# Fitting a nanobody to glycine cleavage system H protein

The surface this nanobody covers is mostly beta strand and adjoining loops, where acidic side chains mix with small hydrophobic ones and a tyrosine. It belongs to glycine cleavage system H protein from Pentapetalae, a group of flowering plants. All structures and binding effects here are predictions from computer-built interfaces, not measurements.

Target sequence: MALRLFASRAASRLGISLLPRSYATVVGDLKYTDSHEWVKVEGNSATIGITDHAQEHLGDVVYVELPEEGAAVSQGTAFGAVESVKASSDVNSPISGTVTEVNNEVGDSPGLVNSSPYEKGWIIKVDLSSSDELNSLMDADKYSKFCEEEDAKH

Starting nanobody: QVQLVESGGGLVQPGGSLRLSCAASGFTLSTASSYWVRQAPGKGPEWLSHMDRKTGNKKYTDSVKGRFTISRDNAKNTLYLQMNSLKPDDTAVYYCVAYVFSSGLRRYWGQGTQVTVSS

Folding the sequences together gives this model.
């Protein structure tokens, strides 16, 4: 049984409000999952990371669990994890294939996931085994609506 | 079935030492990335130390570096945290966490063991 960690939330009596981030960046030429991963496909190569929405909700990332090059990944199956000071999240693969590159810079500097989620904060590159799986992923417009709906349920 | 069971916590005076143990079952600990995490009352989790599954390399957060040592006994399938020079601020519940690869990557937490540092 995973332990639920509760952030103590005390409303300030001095009128200090929490500044919600009401808009996370969504990049238009990527595909997205409902577990907040992005994928960029260039030919048969796919680059995978977590979204700006995901890193914002996680907070400061302190560790990234990376797979091995040559590992197999399957659509919807966790291949790694992102650990923050307040939460941890599995990183699920948007597609199936074989890991060709692992971003060791993120292993050394996990904060790149926060500061550069779509550029320097990529996690793995994958040689695709099935292009059909891309059809089940969200484009930027659908992902933006998904995030709005997800945030509104709270 | 995967289990992690922490032990070795207790009450200790400032400057004292404790060794925490985490007995793992249901998987081989040397094939997993392993962590010690603590949570003090009213605070969020603090990820203290990590032993990497690929290299066995050890990492520590700044607050415990030089005082705490993560180690593993493969024959006993047990992870350890040696805690020296304990301070009242080290008072917390200490958890063992492992990432296990099976049909995917899974994260498992132990039940935790209480450490209280008080004079």
């Amino acid at each position: 049984m995973a332990l639920r960690l509760f952030a103590s939330r005390a409303a300030s009596r001095l009128g200090i409000s929490l500044l919600p981030r009401s808009y996370a960046t969504v990049v238009g030429d990527l595909k997205y999952t409902d577990s907040h991963e992005w994928v960029k496909v260039e030919g048969n190569s796919a680059t995978i990371g977590i979204t700006d929405h995901a890193q914002e909700h996680l907070g400061d990332v302190v560790y990234v669990e990376l797979p091995e090059e040559g590992a197999a990944v399957s659509q919807g199956t966790a291949f790694g994890a992102v650990e923050s000071v307040k939460a941890s999240s599995d990183v699920n693969s948007p597609i199936s294939g074989t890991v060709t590159e692992v971003n060791n810079e993120v292993g050394d500097s996990p904060g790149l996931v926060n500061s550069s989620p779509y550029e320097k904060g990529w996690i793995i590159k994958v040689d695709l085994s099935s292009s059909d799986e891309l059809n089940s992923l969200m484009d930027a417009d659908k992902y933006s609506k998904f995030c709005e709906e997800e945030d509104a349920k709270h | 079935q995967v289990q992690l069971v922490e032990s070795g916590g207790g009450l200790v005076q400032p400057g004292g030492s404790l060794r925490l143990s985490c007995a793992a079952s249901g998987f081989t600990l040397s094939t997993a990335s392993s962590y010690w995490v603590r949570q003090a009352p009213g605070k969020g989790p603090e990820w203290l130390s990590h032993m990497d599954r690929k290299t066995g390399n050890k990492k520590y957060t700044d607050s415990v570096k030089g005082r705490f040592t993560i180690s593993r006994d493969n024959a006993k399938n047990t992870l350890y945290l040696q805690m020296n020079s304990l301070k009242p601020d080290d008072t917390a519940v200490y958890y063992c966490v492992a990432y296990v690869f099976s049909s995917g990557l899974r994260r498992y937490w132990g039940q935790g063991t209480q450490v209280t540092v008080s004079s």

Numbering runs sequentially along each chain, not by an antibody scheme. Every mutation is in the binder, and each mutant is built from and compared with the running best.

1. Q: The starting design has no reliable pose, so His50 in CDR2 has no known partner. Would you expect His50→Leu to destabilise the complex? A: No, the complex is likely stabilised, and greatly. Leu50 packs against target Tyr63, where a nonpolar side chain plausibly suits the ring better than histidine. This becomes the running best.

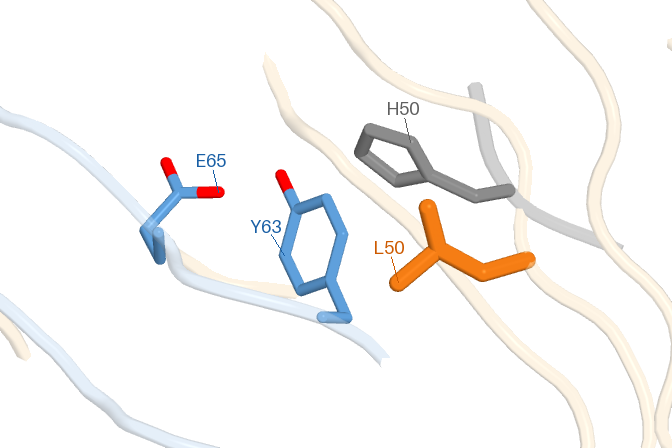
His50→Leu near target Tyr63 and Glu65, with the old side chain gray, the new one orange and target residues blue. In every panel, a dashed line is a polar contact in that particular model; a bond that most other predictions lack is treated as absent in the text.

2. Q: Lys54 in CDR2 grazes target Glu68. In CDR3, Tyr99 packs against target Glu65, Ala81 and Glu83, hydrogen-bonding to the last, while Ser103 brushes Thr77. Does Lys54→Arg/Tyr99→His/Ser103→Gly improve complementarity? A: Yes, predicted binding improves. Arg54 forms a salt bridge with target Glu68 and a hydrogen bond to Asn104, and His99 hydrogen-bonds to both Glu65 and Glu83. Gly103 still only brushes the target, and binder Trp47 loses Glu83. The added polar bonds may explain the gain, though no mutation is isolated. All three carry forward.

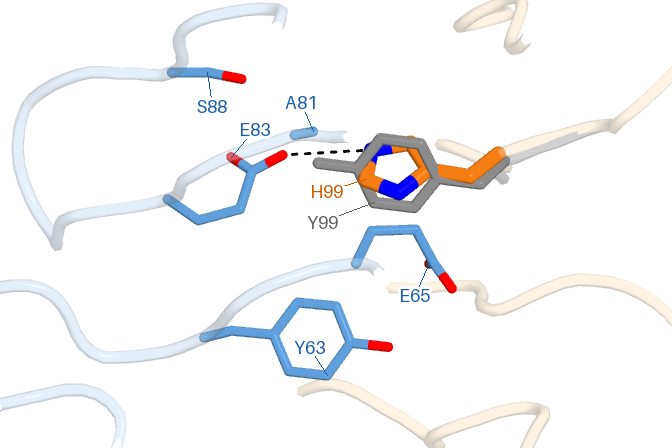
Tyr99→His with target Glu65, Ala81 and Glu83.

3. Q: Asp52 in CDR2 hydrogen-bonds to target Tyr63, and His99 links Glu65 and Glu83. Arg107 in CDR3 forms salt bridges with target Glu83 and Asp90 and a hydrogen bond to Ser88. Does Asp52→Arg/His99→Gly/Arg107→His weaken the interaction? A: Yes, the predicted interaction is far weaker, with no dependable pose. Glycine cannot bridge two glutamates, and histidine lacks arginine's reach, so several links probably fail together.

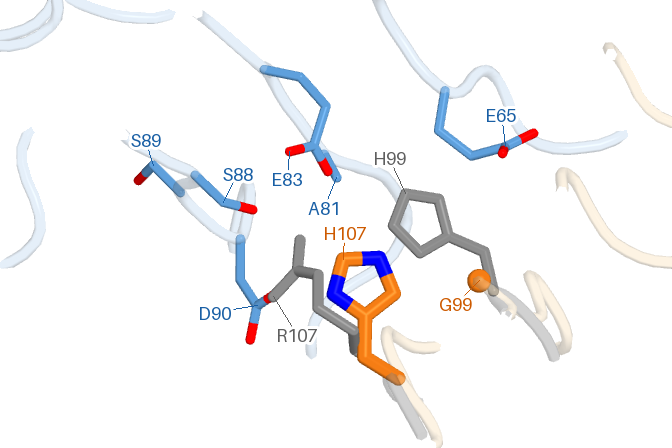
Arg107→His and His99→Gly overlaid on the earlier pose, near target Glu65, Glu83 and Asp90.

4. Q: Arg53 in CDR2 pairs with target Glu65 and Glu68, Phe101 in CDR3 rests on Glu65 and Pro67, and Arg107 pairs with Glu83 and Asp90. True or false: Arg53→Tyr/Phe101→Tyr/Arg107→Tyr would cost some binding. A: True, much of the predicted binding is lost, and the placement becomes uncertain. Removing two positive charges from opposite an acidic surface is a plausible cause.

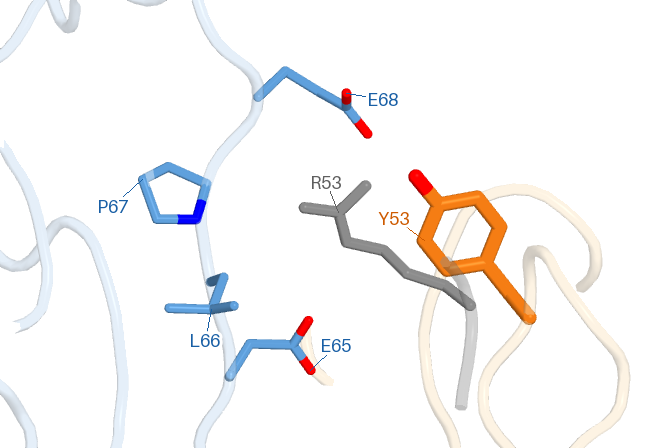
Arg53→Tyr overlaid on the earlier pose, near target Glu65 and Glu68.

5. Q: Arg53 and Arg107 hold those same salt bridges, while Lys59 in CDR2 touches target Tyr63 and bonds to the Val62 backbone. Would you expect Arg53→Asp/Lys59→Arg/Arg107→Glu to destabilise the complex? A: Yes, it is likely severely destabilised. No convincing pose emerges, probably because both new carboxylates would face negative charges.

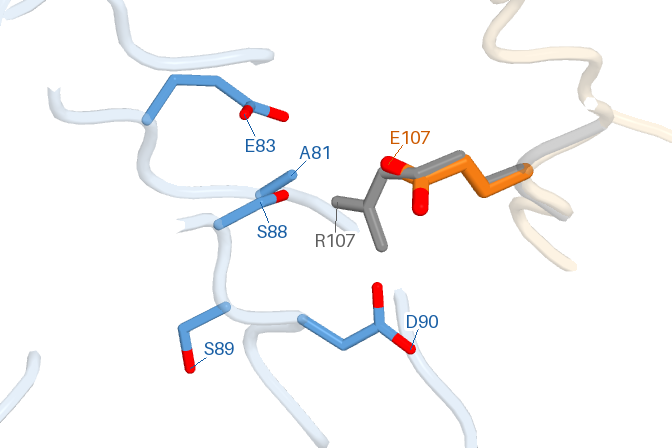
Arg107→Glu overlaid on the earlier pose, near target Glu83 and Asp90.

6. Q: Leu50 and Asp52 both contact target Tyr63, and Phe101 lies against Glu65 and Pro67. Does Leu50→Phe/Asp52→Ser/Phe101→Tyr improve complementarity? A: No, predicted binding worsens sharply, and the binder sits differently. Phe50 packs against target Tyr63 and Glu83, Ser52 hydrogen-bonds to Glu65 instead of Tyr63, and Tyr101 merely grazes Asp90. Extra bulk at position 50 may force the shift.

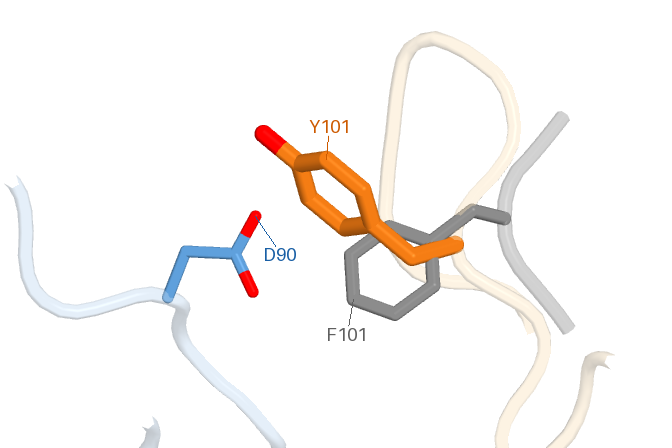
Phe101→Tyr near target Asp90, with the old binder overlaid on the new pose.

7. Q: Tyr35 in CDR1 hydrogen-bonds to target Glu83. Leu50 and Lys59 touch target Tyr63, and Lys59 also bonds to the Val62 backbone. Does Tyr35→Phe/Leu50→Gly/Lys59→Thr weaken the interaction? A: No, it is predicted to tighten. Gly50 makes no steady contact and Thr59 only skims target Val62, but Phe35 and framework Trp47 now pack against Tyr63, and Trp47 regains Glu83. Smaller neighbours may let the aromatic rings close in. That seems to outweigh some lost packing by His99 and Phe101, and Asp52 now sitting near the like charge of target Glu65. This is the new running best.

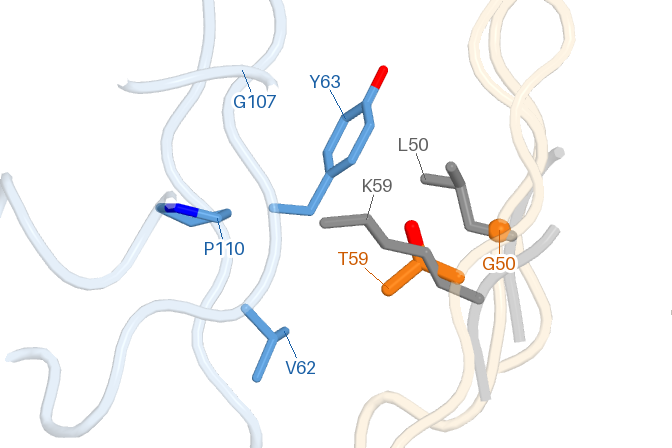
Lys59→Thr and Leu50→Gly beside target Val62 and Tyr63.

8. Q: Arg54 now lies against target Leu66 and Glu68 and bonds to Asn104. Gly103 brushes target Thr77, and Arg107 keeps its salt bridges. True or false: Arg54→Tyr/Gly103→Ala/Arg107→Gln would cost some binding. A: True, the predicted loss is large, and no pose is trustworthy. Again two positive charges disappear together, which may be too much for this acidic face.

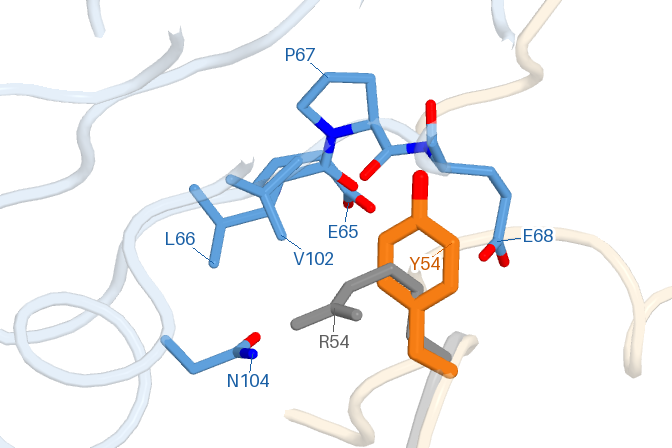
Arg54→Tyr overlaid on the earlier pose, near target Leu66, Glu68 and Asn104.

9. Q: Phe35 and Asp52 contact target Tyr63, and Phe101 packs against Glu65. Would you expect Phe35→Ile/Asp52→Lys/Phe101→Tyr to destabilise the complex? A: Yes, it is likely much less stable. Tyr101 and Lys52 gain hydrogen bonds to the target backbone, at Phe79 and Gly107 respectively. But Ile35 hardly reaches target Tyr63, and Lys52 makes no hydrogen bond to it. New contacts elsewhere apparently cannot make up for a looser grip on that tyrosine.

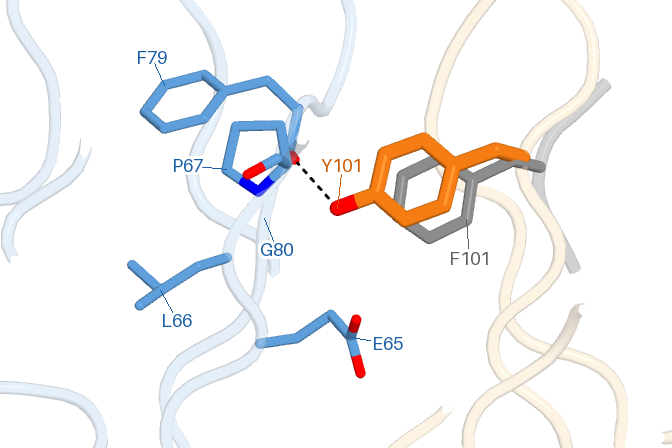
Phe101→Tyr with target Glu65, Pro67 and Phe79.

10. Q: Ser33 in CDR1 hydrogen-bonds to target Tyr63 and Glu65, Asp52 also bonds to Tyr63, and Arg54 bonds to Asn104. Does Ser33→Asn/Asp52→Ser/Arg54→Tyr improve complementarity? A: No, predicted binding is far worse, and the pose is unresolved. Asparagine and serine can still form hydrogen bonds, but their altered lengths may not fit this network.

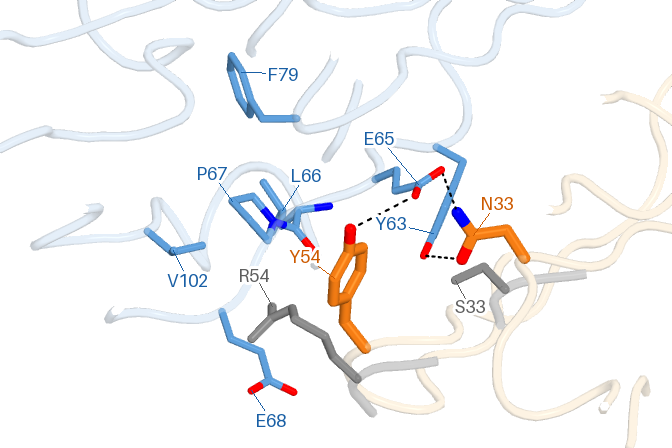
Arg54→Tyr and Ser33→Asn near target Tyr63, Glu65 and Glu68.

11. Q: Asp52 bonds to target Tyr63, Gly103 skims Thr77, and Arg107 spans Glu83 and Asp90. Does Asp52→Tyr/Gly103→His/Arg107→Lys weaken the interaction? A: Yes, modelled binding falls steeply, leaving no clear pose. Lysine preserves the charge, so the added bulk at positions 52 and 103 is a reasonable suspect, though an untested one.

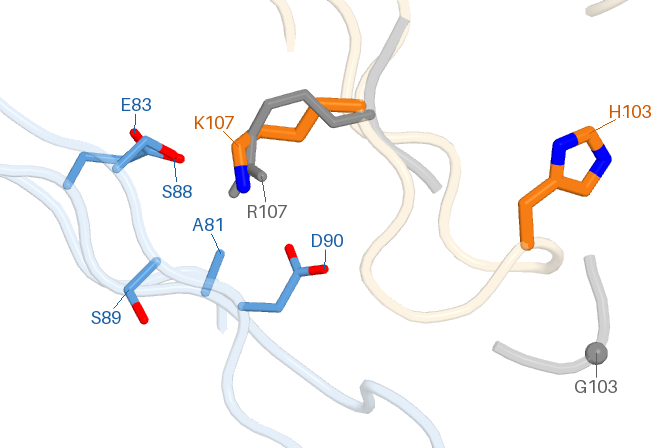
Arg107→Lys and Gly103→His overlaid on the earlier pose, near target Glu83 and Asp90.

12. Q: Arg107 contacts target Glu83, Ser88 and Asp90. True or false: Arg107→Tyr alone would cost some binding. A: False, predicted binding is retained at about the same level. Tyr107 hydrogen-bonds to target Glu83 and packs against it and Ser88. Extra packing by Ser33, Phe35 and Arg53 may also offset the lost polar links. Charge at position 107 therefore looks dispensable here, a warning against blaming it alone for earlier losses. The running best keeps arginine.

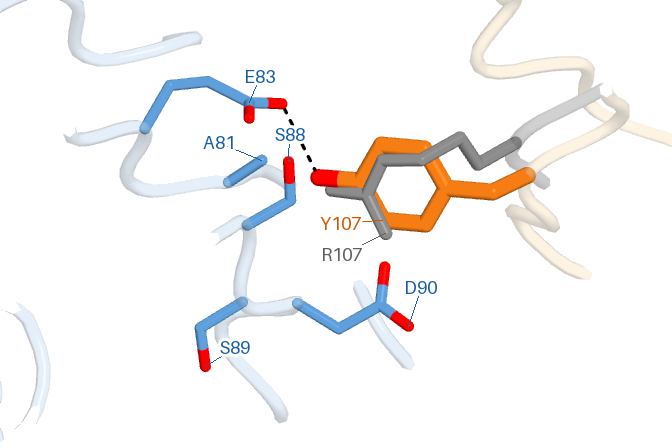
Arg107→Tyr with target Glu83, Ser88 and Asp90.

13. Q: Phe35 packs against target Tyr63, and Arg107 pairs with Glu83 and Asp90. Leu105 in CDR3 lies against target Glu65, Ala78 and Gly80, with a backbone-to-backbone hydrogen bond to Ala78. Would you expect Phe35→Tyr/Leu105→Ile/Arg107→Lys to destabilise the complex? A: Yes, the predicted destabilisation is large. Tyr35 trades target Tyr63 for Glu83, Lys107 misses Asp90, and Ile105 packs against Phe79 and Gly80 without the backbone bond. Isoleucine's branch near the main chain may hinder that bond, but the blame cannot be separated.

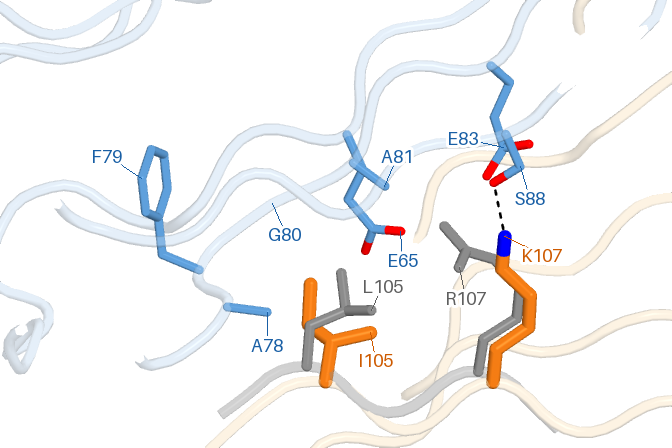
Leu105→Ile and Arg107→Lys near target Ala78, Gly80 and Glu83.

14. Q: The hydroxyl-bearing Ser33 bonds to target Tyr63 and Glu65. Does Ser33→Phe improve complementarity? A: No, this one mutation makes predicted binding far worse, with no credible pose. A phenyl ring cannot make those hydrogen bonds and is probably too large for the space.

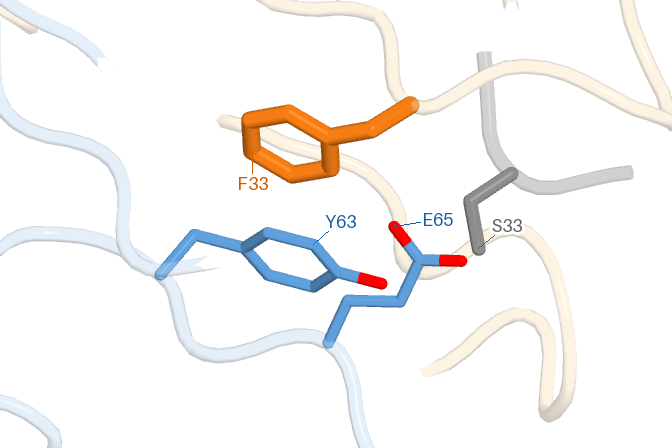
Ser33→Phe beside target Tyr63 and Glu65.

15. Q: Ser33 and Phe35 both meet target Tyr63, while Arg54 contacts Leu66, Glu68 and Asn104. Does Ser33→Phe/Phe35→Leu/Arg54→Trp weaken the interaction? A: Yes, it is predicted to weaken greatly, again without a settled pose. Ser33→Phe did as much alone, so we learn little about the other two mutations.

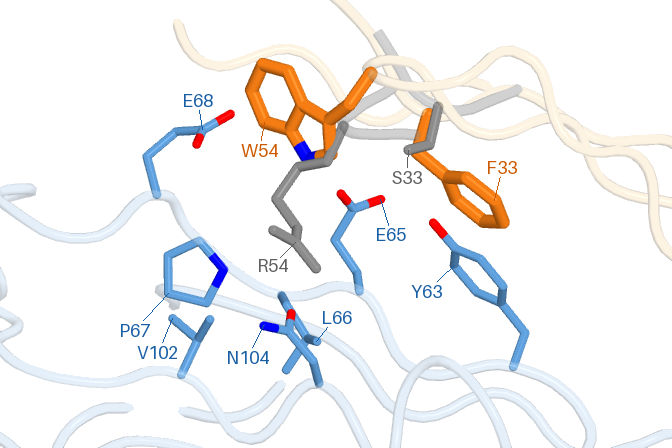
Arg54→Trp and Ser33→Phe overlaid on the earlier pose, near target Tyr63, Glu65 and Glu68.

16. Q: Phe35 and Asp52 touch target Tyr63, with Asp52 also close to Glu65, and Arg107 bonds to Glu83, Ser88 and Asp90. True or false: Phe35→Leu/Asp52→Glu/Arg107→Met would cost some binding. A: True, computed binding drops heavily and the pose is in doubt. Leucine gives up an aromatic face, glutamate could push negative charge nearer target Glu65, and methionine is a poor partner for acids.

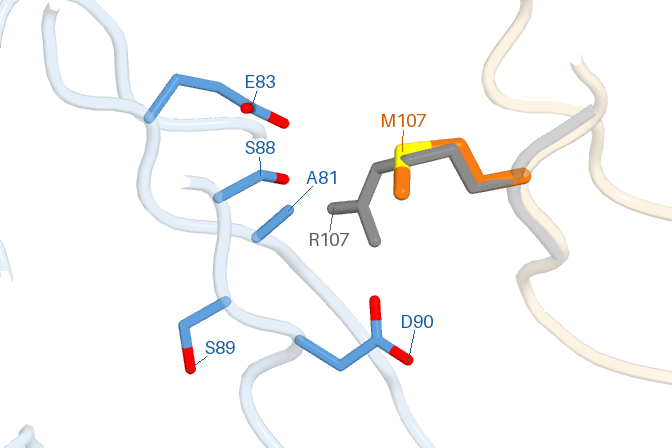
Arg107→Met overlaid on the earlier pose, near target Glu83, Ser88 and Asp90.

17. Q: Leu105 packs against target Glu65, Ala78 and Gly80. Would you expect Leu105→Asn to destabilise the complex? A: Yes, it is likely destabilised, though more moderately than in the other losses. Asn105 keeps the backbone bond to target Ala78 and touches Phe79 and Gly80, but leaves Glu65, as does Phe101. His99 loses its bond to that glutamate too. Leucine's nonpolar bulk seems to support the contacts around it.

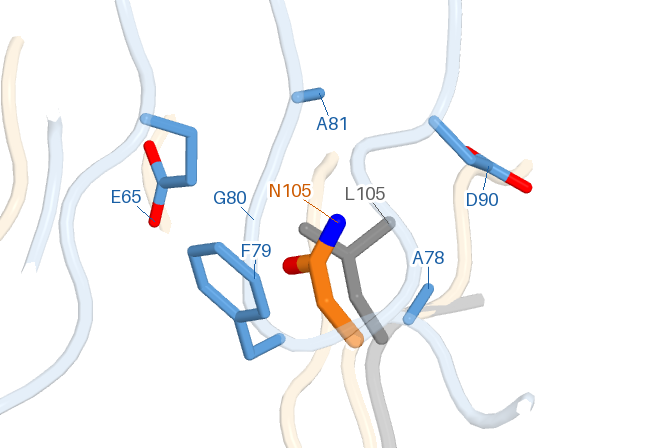
Leu105→Asn with target Glu65, Ala78, Phe79 and Gly80.

18. Q: Phe101 and Leu105 both pack against target Glu65, and Arg107 reaches Glu83 and Asp90. Does Phe101→Ser/Leu105→Val/Arg107→Gly improve complementarity? A: No, predicted binding worsens drastically, and no firm pose remains. Shrinking all three side chains probably strips CDR3 of much of its contact surface.

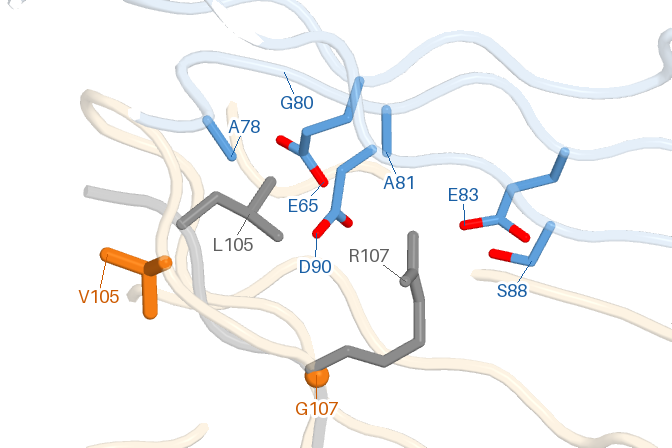
Leu105→Val and Arg107→Gly overlaid on the earlier pose, near target Glu65, Ala78 and Glu83.

The overall best is mutant 7, with a confidently modelled interface and far better predicted binding than the start. It carries Tyr35→Phe/His50→Gly/Lys54→Arg/Lys59→Thr/Tyr99→His/Ser103→Gly.

Final sequence: QVQLVESGGGLVQPGGSLRLSCAASGFTLSTASSFWVRQAPGKGPEWLSGMDRRTGNKTYTDSVKGRFTISRDNAKNTLYLQMNSLKPDDTAVYYCVAHVFSGGLRRYWGQGTQVTVSS

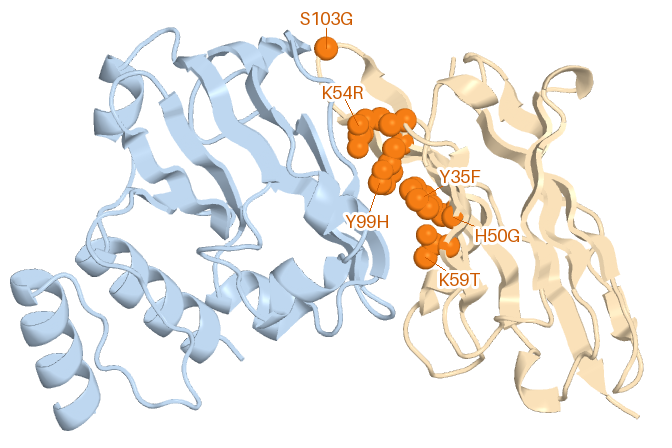
The final complex, with the target pale blue, the binder pale orange and side chains that differ from the start as orange spheres.

What does this target want? At its Tyr63, the predictions favor aromatic packing from binder Phe35 and Trp47, apparently helped by small residues at 50 and 59, plus hydrogen bonds from the short Ser33 and Asp52. Trp47 also forms a backbone bond with target Val85.

For the target's acids, they favor positive charges and hydrogen-bond donors: Arg53 at Glu65 and Glu68, Arg54 beside Glu68 and Asn104, and His99 between Glu65 and Glu83. Binder position 107 accepts arginine or tyrosine, both able to reach target Glu83 and Ser88. Phe101 and Leu105 supply nonpolar packing against target Glu65, with Leu105 also pairing with the Ala78 backbone.

The clearest things to avoid are a bulky ring at binder position 33 and asparagine in place of Leu105. Replacing Asp52, reversing the arginines' charges or shrinking several CDR3 side chains also looks risky, though those changes were only modelled in combination.